# Reading an antibody interface with a HicB-like antitoxin

The target is the HicB-like antitoxin of toxin-antitoxin system domain-containing protein.

Target sequence, possibly a single domain: MQKYLVIFEKADNNYSAYSPDIPGCIATGTTRKEAEKNIKEAINLHLEGLTSDGLPAPEPSSSTEYIEV

Starting antibody Fv, numbered sequentially along each chain: VH: QVQLVQSGAEVKKPGASVKVSCKASGYTSTGYLIHWVRQAPGQGLEWMGYISRYSGNTSYHQNFKDRVTMTRDTSISTAYMELSRLRSDDTAVYYCAREPHRYFEYGTFDIWGQGTTVTVSS VL: DIVMSQSPSSLSASVGDRVTITCKSSQSVIVIGIGINLLAWYQQKPGKSPKLLIYLATNRASGVPDRFSGSGSGTDFTLTISSLQPEDFATYYCQQGFNPYTFGQGTKLEIK

The predicted pose of the binder on its target:
Amino acid sequence: MQKYLVIFEKADNNYSAYSPDIPGCIATGTTRKEAEKNIKEAINLHLEGLTSDGLPAPEPSSSTEYIEV
Amino acid sequence: QVQLVQSGAEVKKPGASVKVSCKASGYTSTGYLIHWVRQAPGQGLEWMGYISRYSGNTSYHQNFKDRVTMTRDTSISTAYMELSRLRSDDTAVYYCAREPHRYFEYGTFDIWGQGTTVTVSS
Amino acid sequence: DIVMSQSPSSLSASVGDRVTITCKSSQSVIVIGIGINLLAWYQQKPGKSPKLLIYLATNRASGVPDRFSGSGSGTDFTLTISSLQPEDFATYYCQQGFNPYTFGQGTKLEIK
């Protein structure tokens, strides 16, 4: 089971989510929980699409850190 | 060639329910979300919700969530939208539309059904 | 909900004209970290279902003539038809891709 880093962006009334390691794979939702559910499904569908097209899954390579300023 | 083919026109009385079908036919696609969008006569487009063909997960617009149920039958590649407690202002053409899960296209609808006219009158 | 406002509501033009239609959102529709605008344009002819023209603000859908182009970012978007053809007389809708999805009210393009 591979793990992909997911970034959530909060806007005024909704969220977007994506993985830096999976270009073009995006999800949105009206709550953080909805966006999380949707990006998980989107990543699974995206990876299945890559397999169907005969393409390799992206290698997870991103990490994050909060830096105190 | 992927197509979305919808069930035929319906005439209903206020208080009834309607169930519209949307069958995917042709070559297998990577499109996994089926959205439902309606258009009242002479009006614009109104998004109602979607169902994932893959998981069965749904998302309903707040205006419809108490009256709409979206389901699918994967064995016949068909999605359904049922709208209950119909009112005269539910008279519209109801479209199903595919959001493909591809590299770039979240939030867009690339294939649309032909539409199903639902008329609600007393 | 994000409100999508199109301008103009209708216009008349001649074959060969350059036409622009604008769409303004009440909230930015960009995914900031990756620079992607969740904005699409559709064409709809009377009695027909909508047809996707542009996705992600600037990308033409498969089979769409290159006279159609999209531009803009954030809240302000434009659909341009560089040389109007007879088959382009239709109603055009913008649509934003943040759930819950919303459409502009439409722009009717008529023959002059």
């Amino acid at each position: 089971m591979q793990k992909y880093l997911v970034i959530f962006e909060k806007a005024d009334n909704n969220y977007s989510a994506y993985s830096p390691d999976i270009p073009g794979c995006i999800a949105t939702g009206t709550t953080r929980k909805e966006a999380e559910k949707n990006i998980k499904e989107a990543i699974n569908l995206h990876l299945e699409g890559l397999t169907s097209d005969g393409l390799p899954a992206p290698e997870p390579s991103s990490s994050t850190e909060y830096i105190e300023v | 060639q992927v197509q979305l083919v919808q069930s035929g026109a319906e005439v209903k009385k206020p208080g009834a329910s309607v169930k519209v079908s949307c069958k995917a036919s042709g070559y297998t696609s990577t499109g996994y979300l089926i959205h439902w969008v309606r258009q009242a006569p002479g009006q614009g487009l109104e998004w109602m919700g979607y169902i994932s063909r893959y998981s069965g997960n749904t998302s309903y617009h707040q205006n419809f969530k108490d009256r709409v149920t979206m389901t699918r039958d994967t064995s016949i590649s068909t999605a359904y939208m049922e709208l209950s407690r119909l009112r005269s202002d539910d008279t519209a053409v109801y479209y199903c539309a595919r959001e493909p899960h591809r590299y770039f296209e979240y939030g867009t609808f690339d294939i649309w059904g032909q539409g199903t006219t639902v008329t609600v009158s007393s | 909900d994000i409100v999508m406002s199109q301008s103009p509501s209708s216009l008349s033009a001649s074959v060969g004209d350059r036409v622009t239609i604008t769409c303004k959102s009440s909230q930015s529709v960009i995914v900031i970290g990756i620079g992607i605008n969740l904005l699409a344009w559709y064409q709809q002819k009377p009695g027909k279902s909508p047809k996707l023209l542009i996705y992600l603000a600037t990308n033409r859908a498969s089979g769409v003539p290159d006279r159609f182009s999209g531009s803009g970012s954030g809240t302000d978007f434009t659909l341009t038809i560089s040389s109007l053809q007879p088959e382009d007389f239709a109603t055009y809708y913008c649509q934003q891709g943040f759930n819950p999805y919303t459409f502009g009210q439409g722009t009717k393009l008529e023959i002059k």

All structures and binding outcomes here are computed predictions, not measurements.

## Step 1: heavy-chain Y106V

Q: Heavy-chain Tyr106, in CDR-H3, rests against target Ile26. Does Y106V weaken or strengthen the predicted association?

A: It does neither. Valine keeps the Ile26 contact, and heavy-chain Tyr103 now meets target Pro23. A small hydrophobic side chain seems to serve as well as the ring. The starting design remains the template, the best design so far, on which each substitution is made.

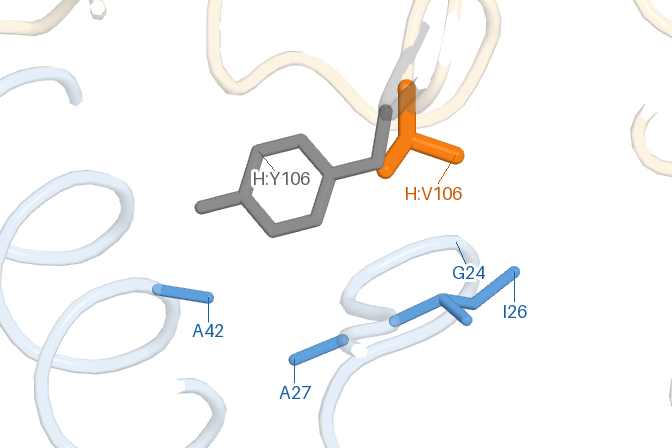
Heavy-chain Y106V, with the old side chain gray, the new one orange, and target Gly24, Ile26, Ala27 and Ala42 blue. These views use one predicted model apiece and draw its polar contacts as dashes; the text follows the consensus of the predictions, so the two can differ.

## Step 2: heavy-chain Y54K

Q: Heavy-chain Tyr54, in CDR-H2, lies against target Leu45. Is the Y54K variant predicted to bind less or more avidly than the template?

A: About equally avidly, so the template stays. Lysine still touches Leu45 and adds a salt bridge to target Glu48. The charge pair may only repay the loss of the aromatic ring.

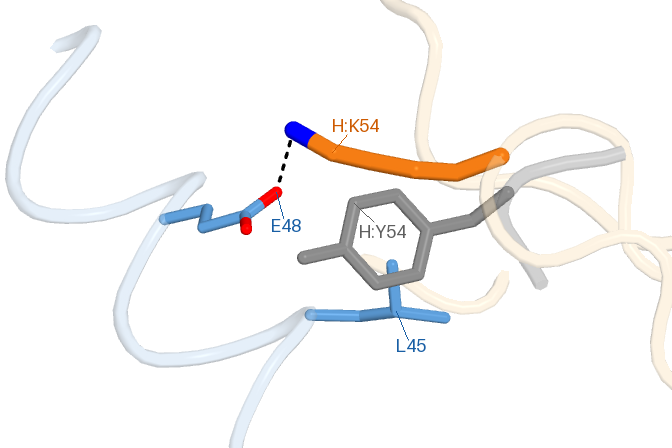
Heavy-chain Y54K with target Leu45 and Glu48.

## Step 3: heavy-chain N57S

Q: Heavy-chain Asn57, in CDR-H2, hydrogen-bonds to target Glu41. Does N57S compromise recognition?

A: No, predicted recognition is essentially unaffected, and the template stands. Serine loses the bond and only grazes target Lys37, while heavy-chain Leu33 gains contact with target Leu45. Other CDR-H2 donors to Glu41 probably cushion the loss.

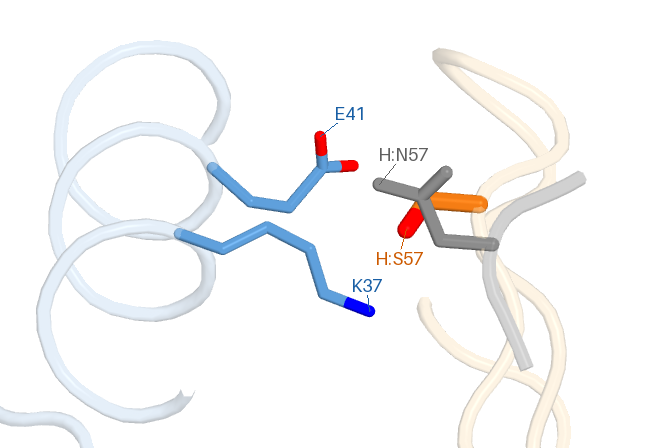
Heavy-chain N57S with target Lys37 and Glu41.

## Step 4: light-chain I32Y

Q: Light-chain Ile32, in CDR-L1, hydrogen-bonds through its backbone to target Glu9. How does the I32Y variant compare with the template?

A: It probably matches the template and is set aside. The backbone bond survives, which may explain the tolerance for a larger side chain. Elsewhere, heavy-chain Ser59 loses its hydrogen bond to target Glu34.

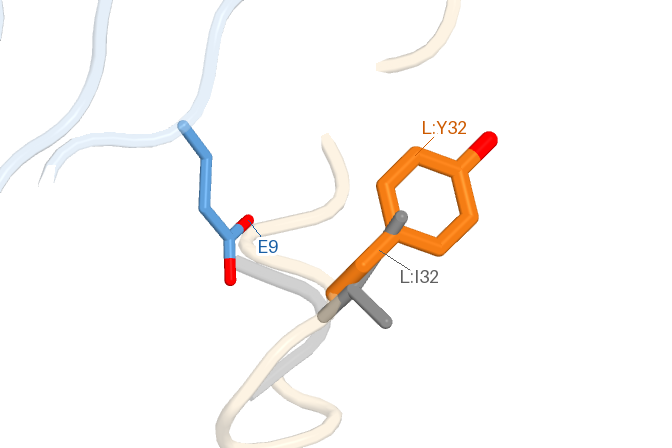
Light-chain I32Y with target Glu9.

## Step 5: heavy-chain L33V

Q: Heavy-chain Leu33, in CDR-H1, only brushes target Glu41. Would the L33V variant be expected to bind less well than the template?

A: No, comparable binding is predicted, and leucine stays. The shorter valine makes no lasting contact, but there was apparently little to lose.

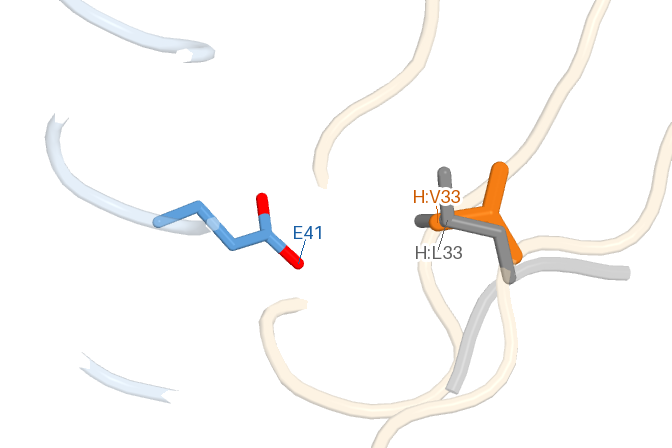
Heavy-chain L33V with target Glu41.

## Step 6: heavy-chain G107Q

Q: Heavy-chain Gly107, in CDR-H3, has no regular partner on the target. Does G107Q reduce the predicted affinity?

A: No, it raises it, and this variant becomes the template. Glutamine hydrogen-bonds to the backbone of target Ile26. Nearby, heavy-chain Tyr103 gains a backbone hydrogen bond to target His46, and heavy-chain Glu105 pairs backbone to backbone with target Gly24 and touches target Ala42. Heavy-chain Tyr106, however, leaves Ile26.

An amide can reach a strand's polar backbone where glycine has no side chain to offer, and replacing glycine may also steady the loop. Either effect could contribute.

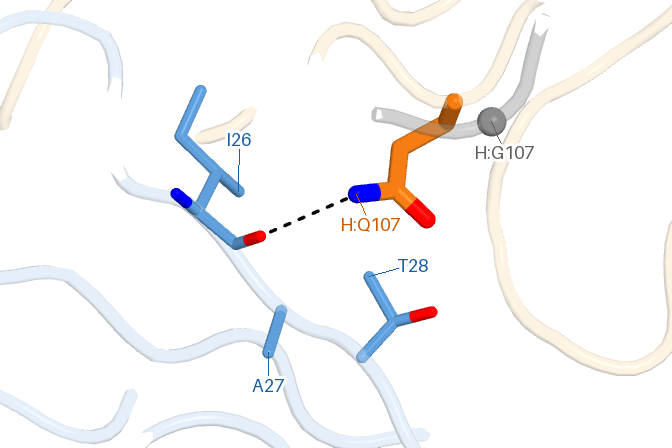
Heavy-chain G107Q with target Ile26, Ala27 and Thr28.

## Step 7: heavy-chain F104Y

Q: Heavy-chain Phe104, in CDR-H3, sits against target Pro23, Gly24 and His46. Does F104Y weaken or strengthen the modelled association?

A: It does neither, so phenylalanine stays. Tyrosine keeps Gly24 and His46 but not Pro23. Its hydroxyl finds no bonding partner on the target, suggesting that the ring does the work.

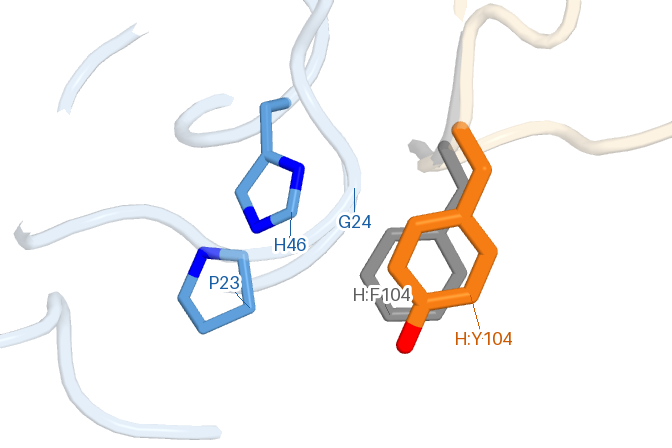
Heavy-chain F104Y with target Pro23, Gly24 and His46.

## Step 8: heavy-chain S52D

Q: Heavy-chain Ser52, in CDR-H2, hydrogen-bonds to target Glu41. Is the S52D variant expected to bind less or more avidly than the template?

A: Less avidly, and serine is retained. Aspartate presses against target Glu41 and Leu45, placing a negative charge beside the glutamate. Trading a hydrogen-bond donor for a repelling carboxylate is the likely cost. A new bond from light-chain Gln27 to target Asn13 does not make up for it.

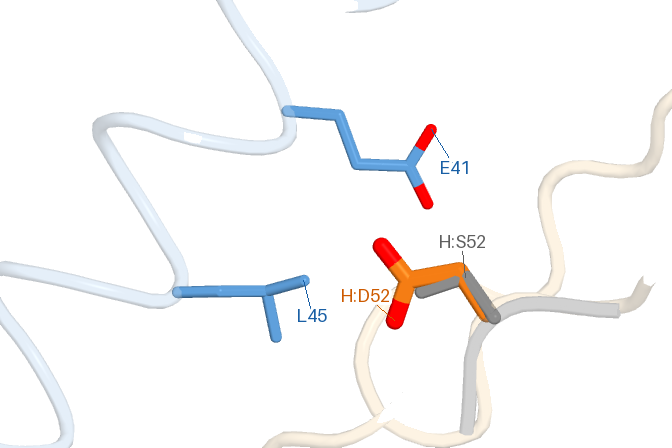
Heavy-chain S52D with target Glu41 and Leu45.

## Step 9: light-chain T58S

Q: Light-chain Thr58, in CDR-L2, makes no sustained contact with the target. Does T58S compromise recognition?

A: No, computed recognition is about the same, and the template is unchanged. Serine stays out of contact too. Heavy-chain Tyr32 now touches target Leu45 and Glu48, a shift with no obvious link to the substitution.

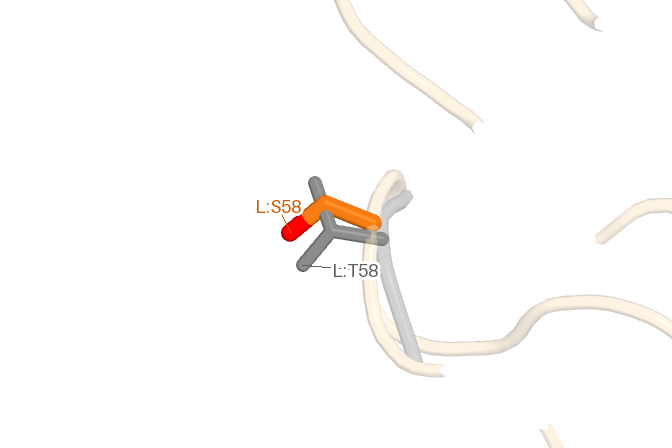
Light-chain T58S, with no target residue near enough to draw.

## Step 10: heavy-chain S29N

Q: Heavy-chain Ser29, in CDR-H1, does not consistently reach the target. How does S29N affect the design?

A: The variant probably performs like the template and is not kept. Asparagine gains a hydrogen bond to target Ser52, but such a bond may do little more than replace one with water.

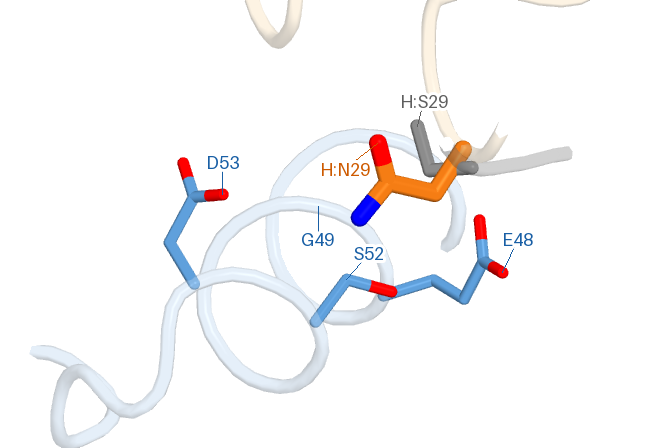
Heavy-chain S29N with target Glu48, Gly49, Ser52 and Asp53.

## Step 11: heavy-chain S29V

Q: S29V makes the same unengaged heavy-chain position hydrophobic. Would one anticipate poorer predicted binding than with the template?

A: No, similar binding is expected, and serine stays. Valine finds no stable contact. Light-chain Gln27 gains a hydrogen bond to target Asn13, while heavy-chain Phe104 leaves target Pro23. With serine, asparagine and valine faring alike, this position seems to matter little.

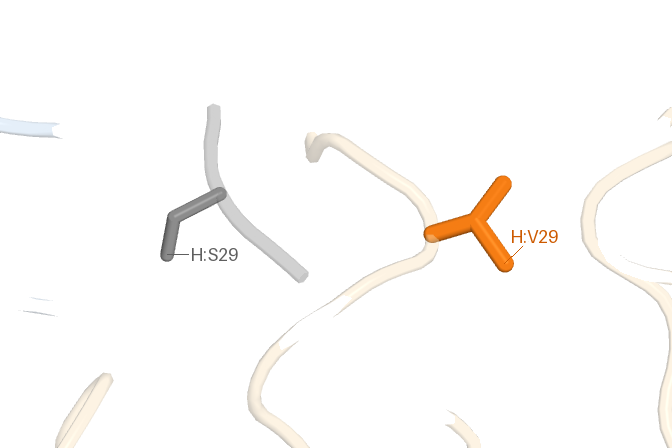
Heavy-chain S29V, with the old binder laid onto the new pose and no target residue near enough to draw.

## Step 12: heavy-chain E105G

Q: Heavy-chain Glu105, in CDR-H3, touches target Ala42 and shares a backbone hydrogen bond with target Gly24. Does E105G reduce the predicted affinity?

A: No, it leaves it about as is, and the template holds. Glycine keeps the backbone bond, which needs no side chain, but loses Ala42. Heavy-chain Ser29 now bonds to target Glu48 and heavy-chain Arg102 meets target Gly49, perhaps compensating.

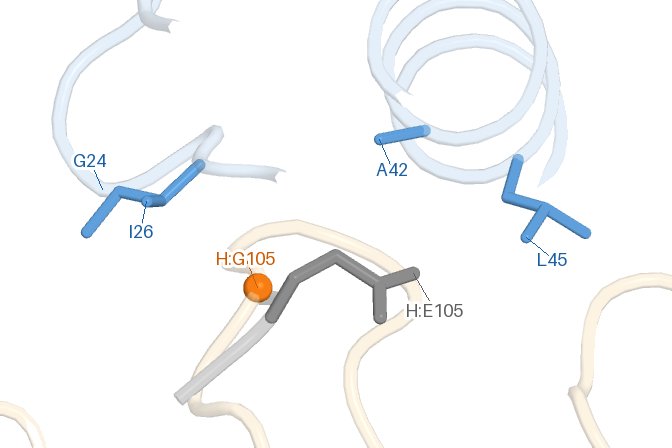
Heavy-chain E105G with target Gly24, Ile26, Ala42 and Leu45.

## Step 13: heavy-chain Y106V

Q: In the template carrying G107Q, heavy-chain Tyr106 has no persistent target contact. Does Y106V weaken or strengthen the predicted association here?

A: It strengthens it, and Y106V joins the template. Valine restores contact with target Ile26, and heavy-chain His101 gains a hydrogen bond to target His46. In exchange, heavy-chain Tyr103 lets go of target Leu50 and Asp53, and heavy-chain Glu105 loses its backbone bond to target Gly24.

The same substitution is neutral in step 1, and the backgrounds differ only by G107Q. Plausibly, valine there just replaces an existing Ile26 contact, whereas here it supplies a missing one.

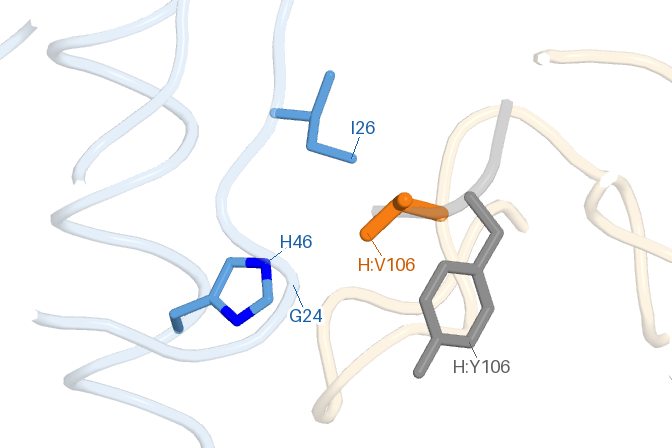
Heavy-chain Y106V with target Gly24, Ile26 and His46.

## Step 14: heavy-chain R102H

Q: Heavy-chain Arg102, in CDR-H3, forms a salt bridge with target Asp53. Is the R102H variant predicted to bind less or more avidly than the template?

A: Less avidly, so arginine stays. Histidine touches target Gly49 and hydrogen-bonds to Asp53, but being shorter and mostly uncharged, it probably cannot replace the salt bridge. Heavy-chain His101 also loses its hold on target His46, and heavy-chain Thr58 its backbone bond to target Lys37. Heavy-chain Gln107 regains its bond to the target Ile26 backbone, which is no longer steady in the template.

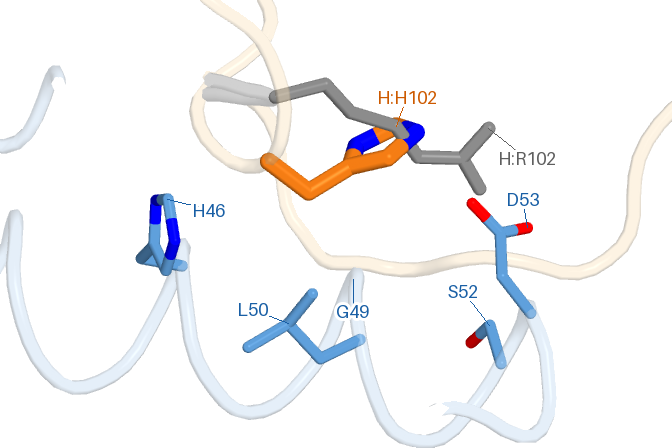
Heavy-chain R102H with target His46, Gly49, Leu50, Ser52 and Asp53.

## Step 15: light-chain T58S

Q: Light-chain Thr58 still lacks a target partner in the template carrying heavy-chain Y106V+G107Q. Does T58S compromise recognition in this setting?

A: No, modelled recognition is essentially unaffected, and threonine stays. Serine makes no contact either, as one would expect outside the interface.

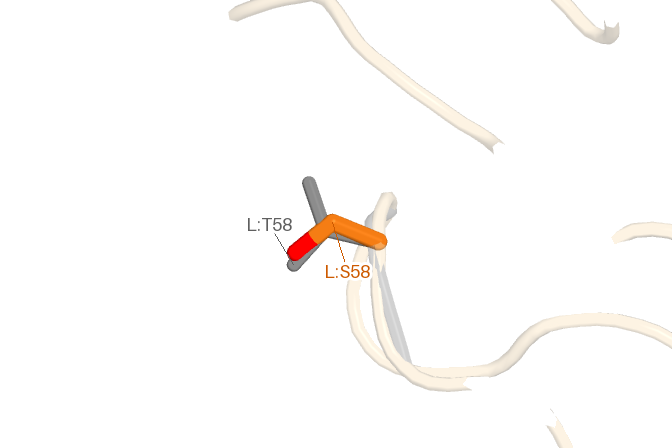
Light-chain T58S, with no target residue close enough to show.

## Step 16: light-chain Q27H

Q: Light-chain Gln27, in CDR-L1, lies against target Asp12 and hydrogen-bonds to target Asn13 and Asn14. How does the Q27H variant fare?

A: It probably matches the template and is not adopted. Histidine touches Asp12 and Asn13 and keeps the Asn13 bond. The Asn14 bond goes, as does the backbone bond from light-chain Asn99 to Asn14. This target loop seems to accept either polar side chain.

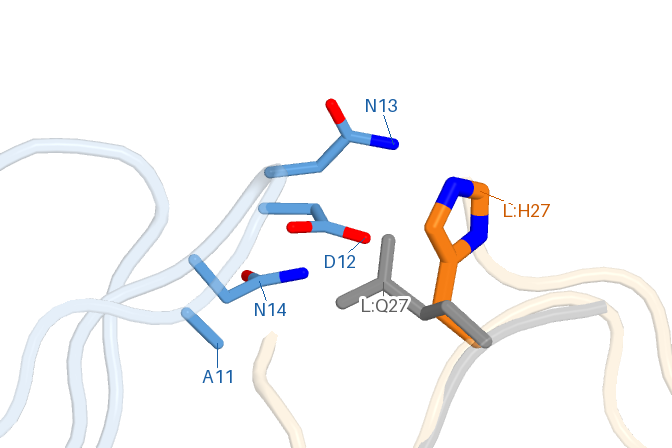
Light-chain Q27H with target Ala11, Asp12, Asn13 and Asn14.

## Step 17: light-chain I32V

Q: Light-chain Ile32 still holds target Glu9 through its backbone. Would the I32V variant be expected to bind less well than the template?

A: No, comparable binding is predicted, and isoleucine stays. Valine preserves the bond just as tyrosine does, suggesting that backbone placement counts for more here than side-chain size.

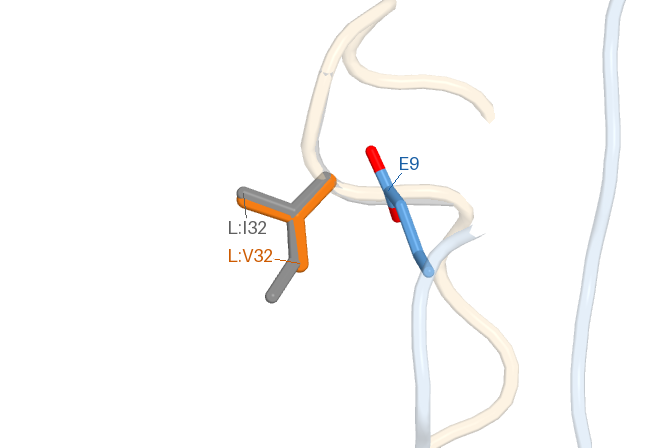
Light-chain I32V with target Glu9.

## Step 18: light-chain P100G

Q: Light-chain Pro100, in CDR-L3, only skims target Asn14 and Thr30. Does P100G reduce the predicted affinity?

A: No, it raises it, and P100G enters the template. Glycine itself has no firm contact, but light-chain Phe98 now touches target Ala11 and makes backbone hydrogen bonds to target Asn14 and Thr28. Removing proline's rigid ring may let the loop settle against the target.

The gain comes despite heavy-chain losses: Tyr50 no longer bonds to target Asn38, nor Thr58 to target Lys37, and Ser52 sits less snugly against target Glu41 while keeping its hydrogen bond.

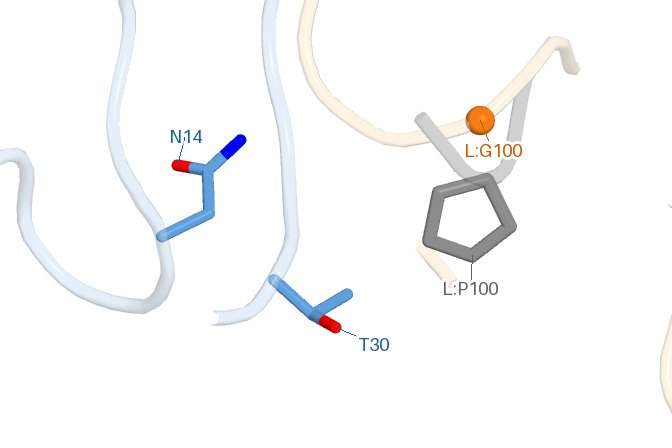
Light-chain P100G with target Asn14 and Thr30.

## The design with heavy-chain Y106V+G107Q and light-chain P100G

This variant is the best of the series, and the predictions place it far above the start.

Final sequence: VH: QVQLVQSGAEVKKPGASVKVSCKASGYTSTGYLIHWVRQAPGQGLEWMGYISRYSGNTSYHQNFKDRVTMTRDTSISTAYMELSRLRSDDTAVYYCAREPHRYFEVQTFDIWGQGTTVTVSS VL: DIVMSQSPSSLSASVGDRVTITCKSSQSVIVIGIGINLLAWYQQKPGKSPKLLIYLATNRASGVPDRFSGSGSGTDFTLTISSLQPEDFATYYCQQGFNGYTFGQGTKLEIK

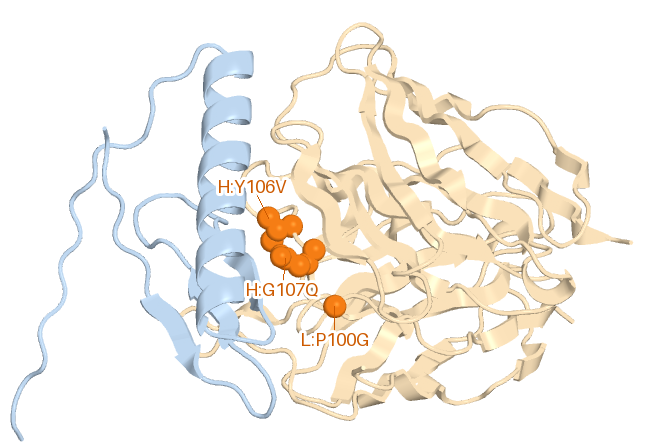
The whole final complex, with the target pale blue, the binder pale orange and the side chains that differ from the start as orange spheres.

## What this target wants from a binder

Along the target's helical face, the predictions favor partners suited to its acidic residues. Heavy-chain Ser52, Ser55 and Asn57 offer neutral donors to target Glu41, though Asn57 can give way to serine. Heavy-chain Thr30 bonds to target Glu48, and heavy-chain Arg102 brings a long, positive side chain to target Asp53. Heavy-chain Leu33, Tyr54 and His101 cover target Leu45, with His101 also engaging target His46.

Around target Ile26, they favor aliphatic side chains: heavy-chain Val106 and light-chain Ile34, Ile36 and Leu38. Valine's advantage appears only alongside heavy-chain Gln107, although that glutamine has no steady contact in the final complex. Beside target Gly24, either phenylalanine or tyrosine serves at heavy-chain position 104.

Much of the light chain's hydrogen bonding runs through its backbone, from Ile32 and Gly33 to target Glu9 and from Phe98 to target Asn14 and Thr28. The predictions favor glycine over proline at light-chain position 100, and accept glutamine or histidine at light-chain position 27.

They disfavor aspartate at heavy-chain position 52, next to target Glu41, and histidine in place of the arginine that pairs with target Asp53. An added polar contact, as with heavy-chain Y54K or S29N, does not by itself ensure better predicted binding.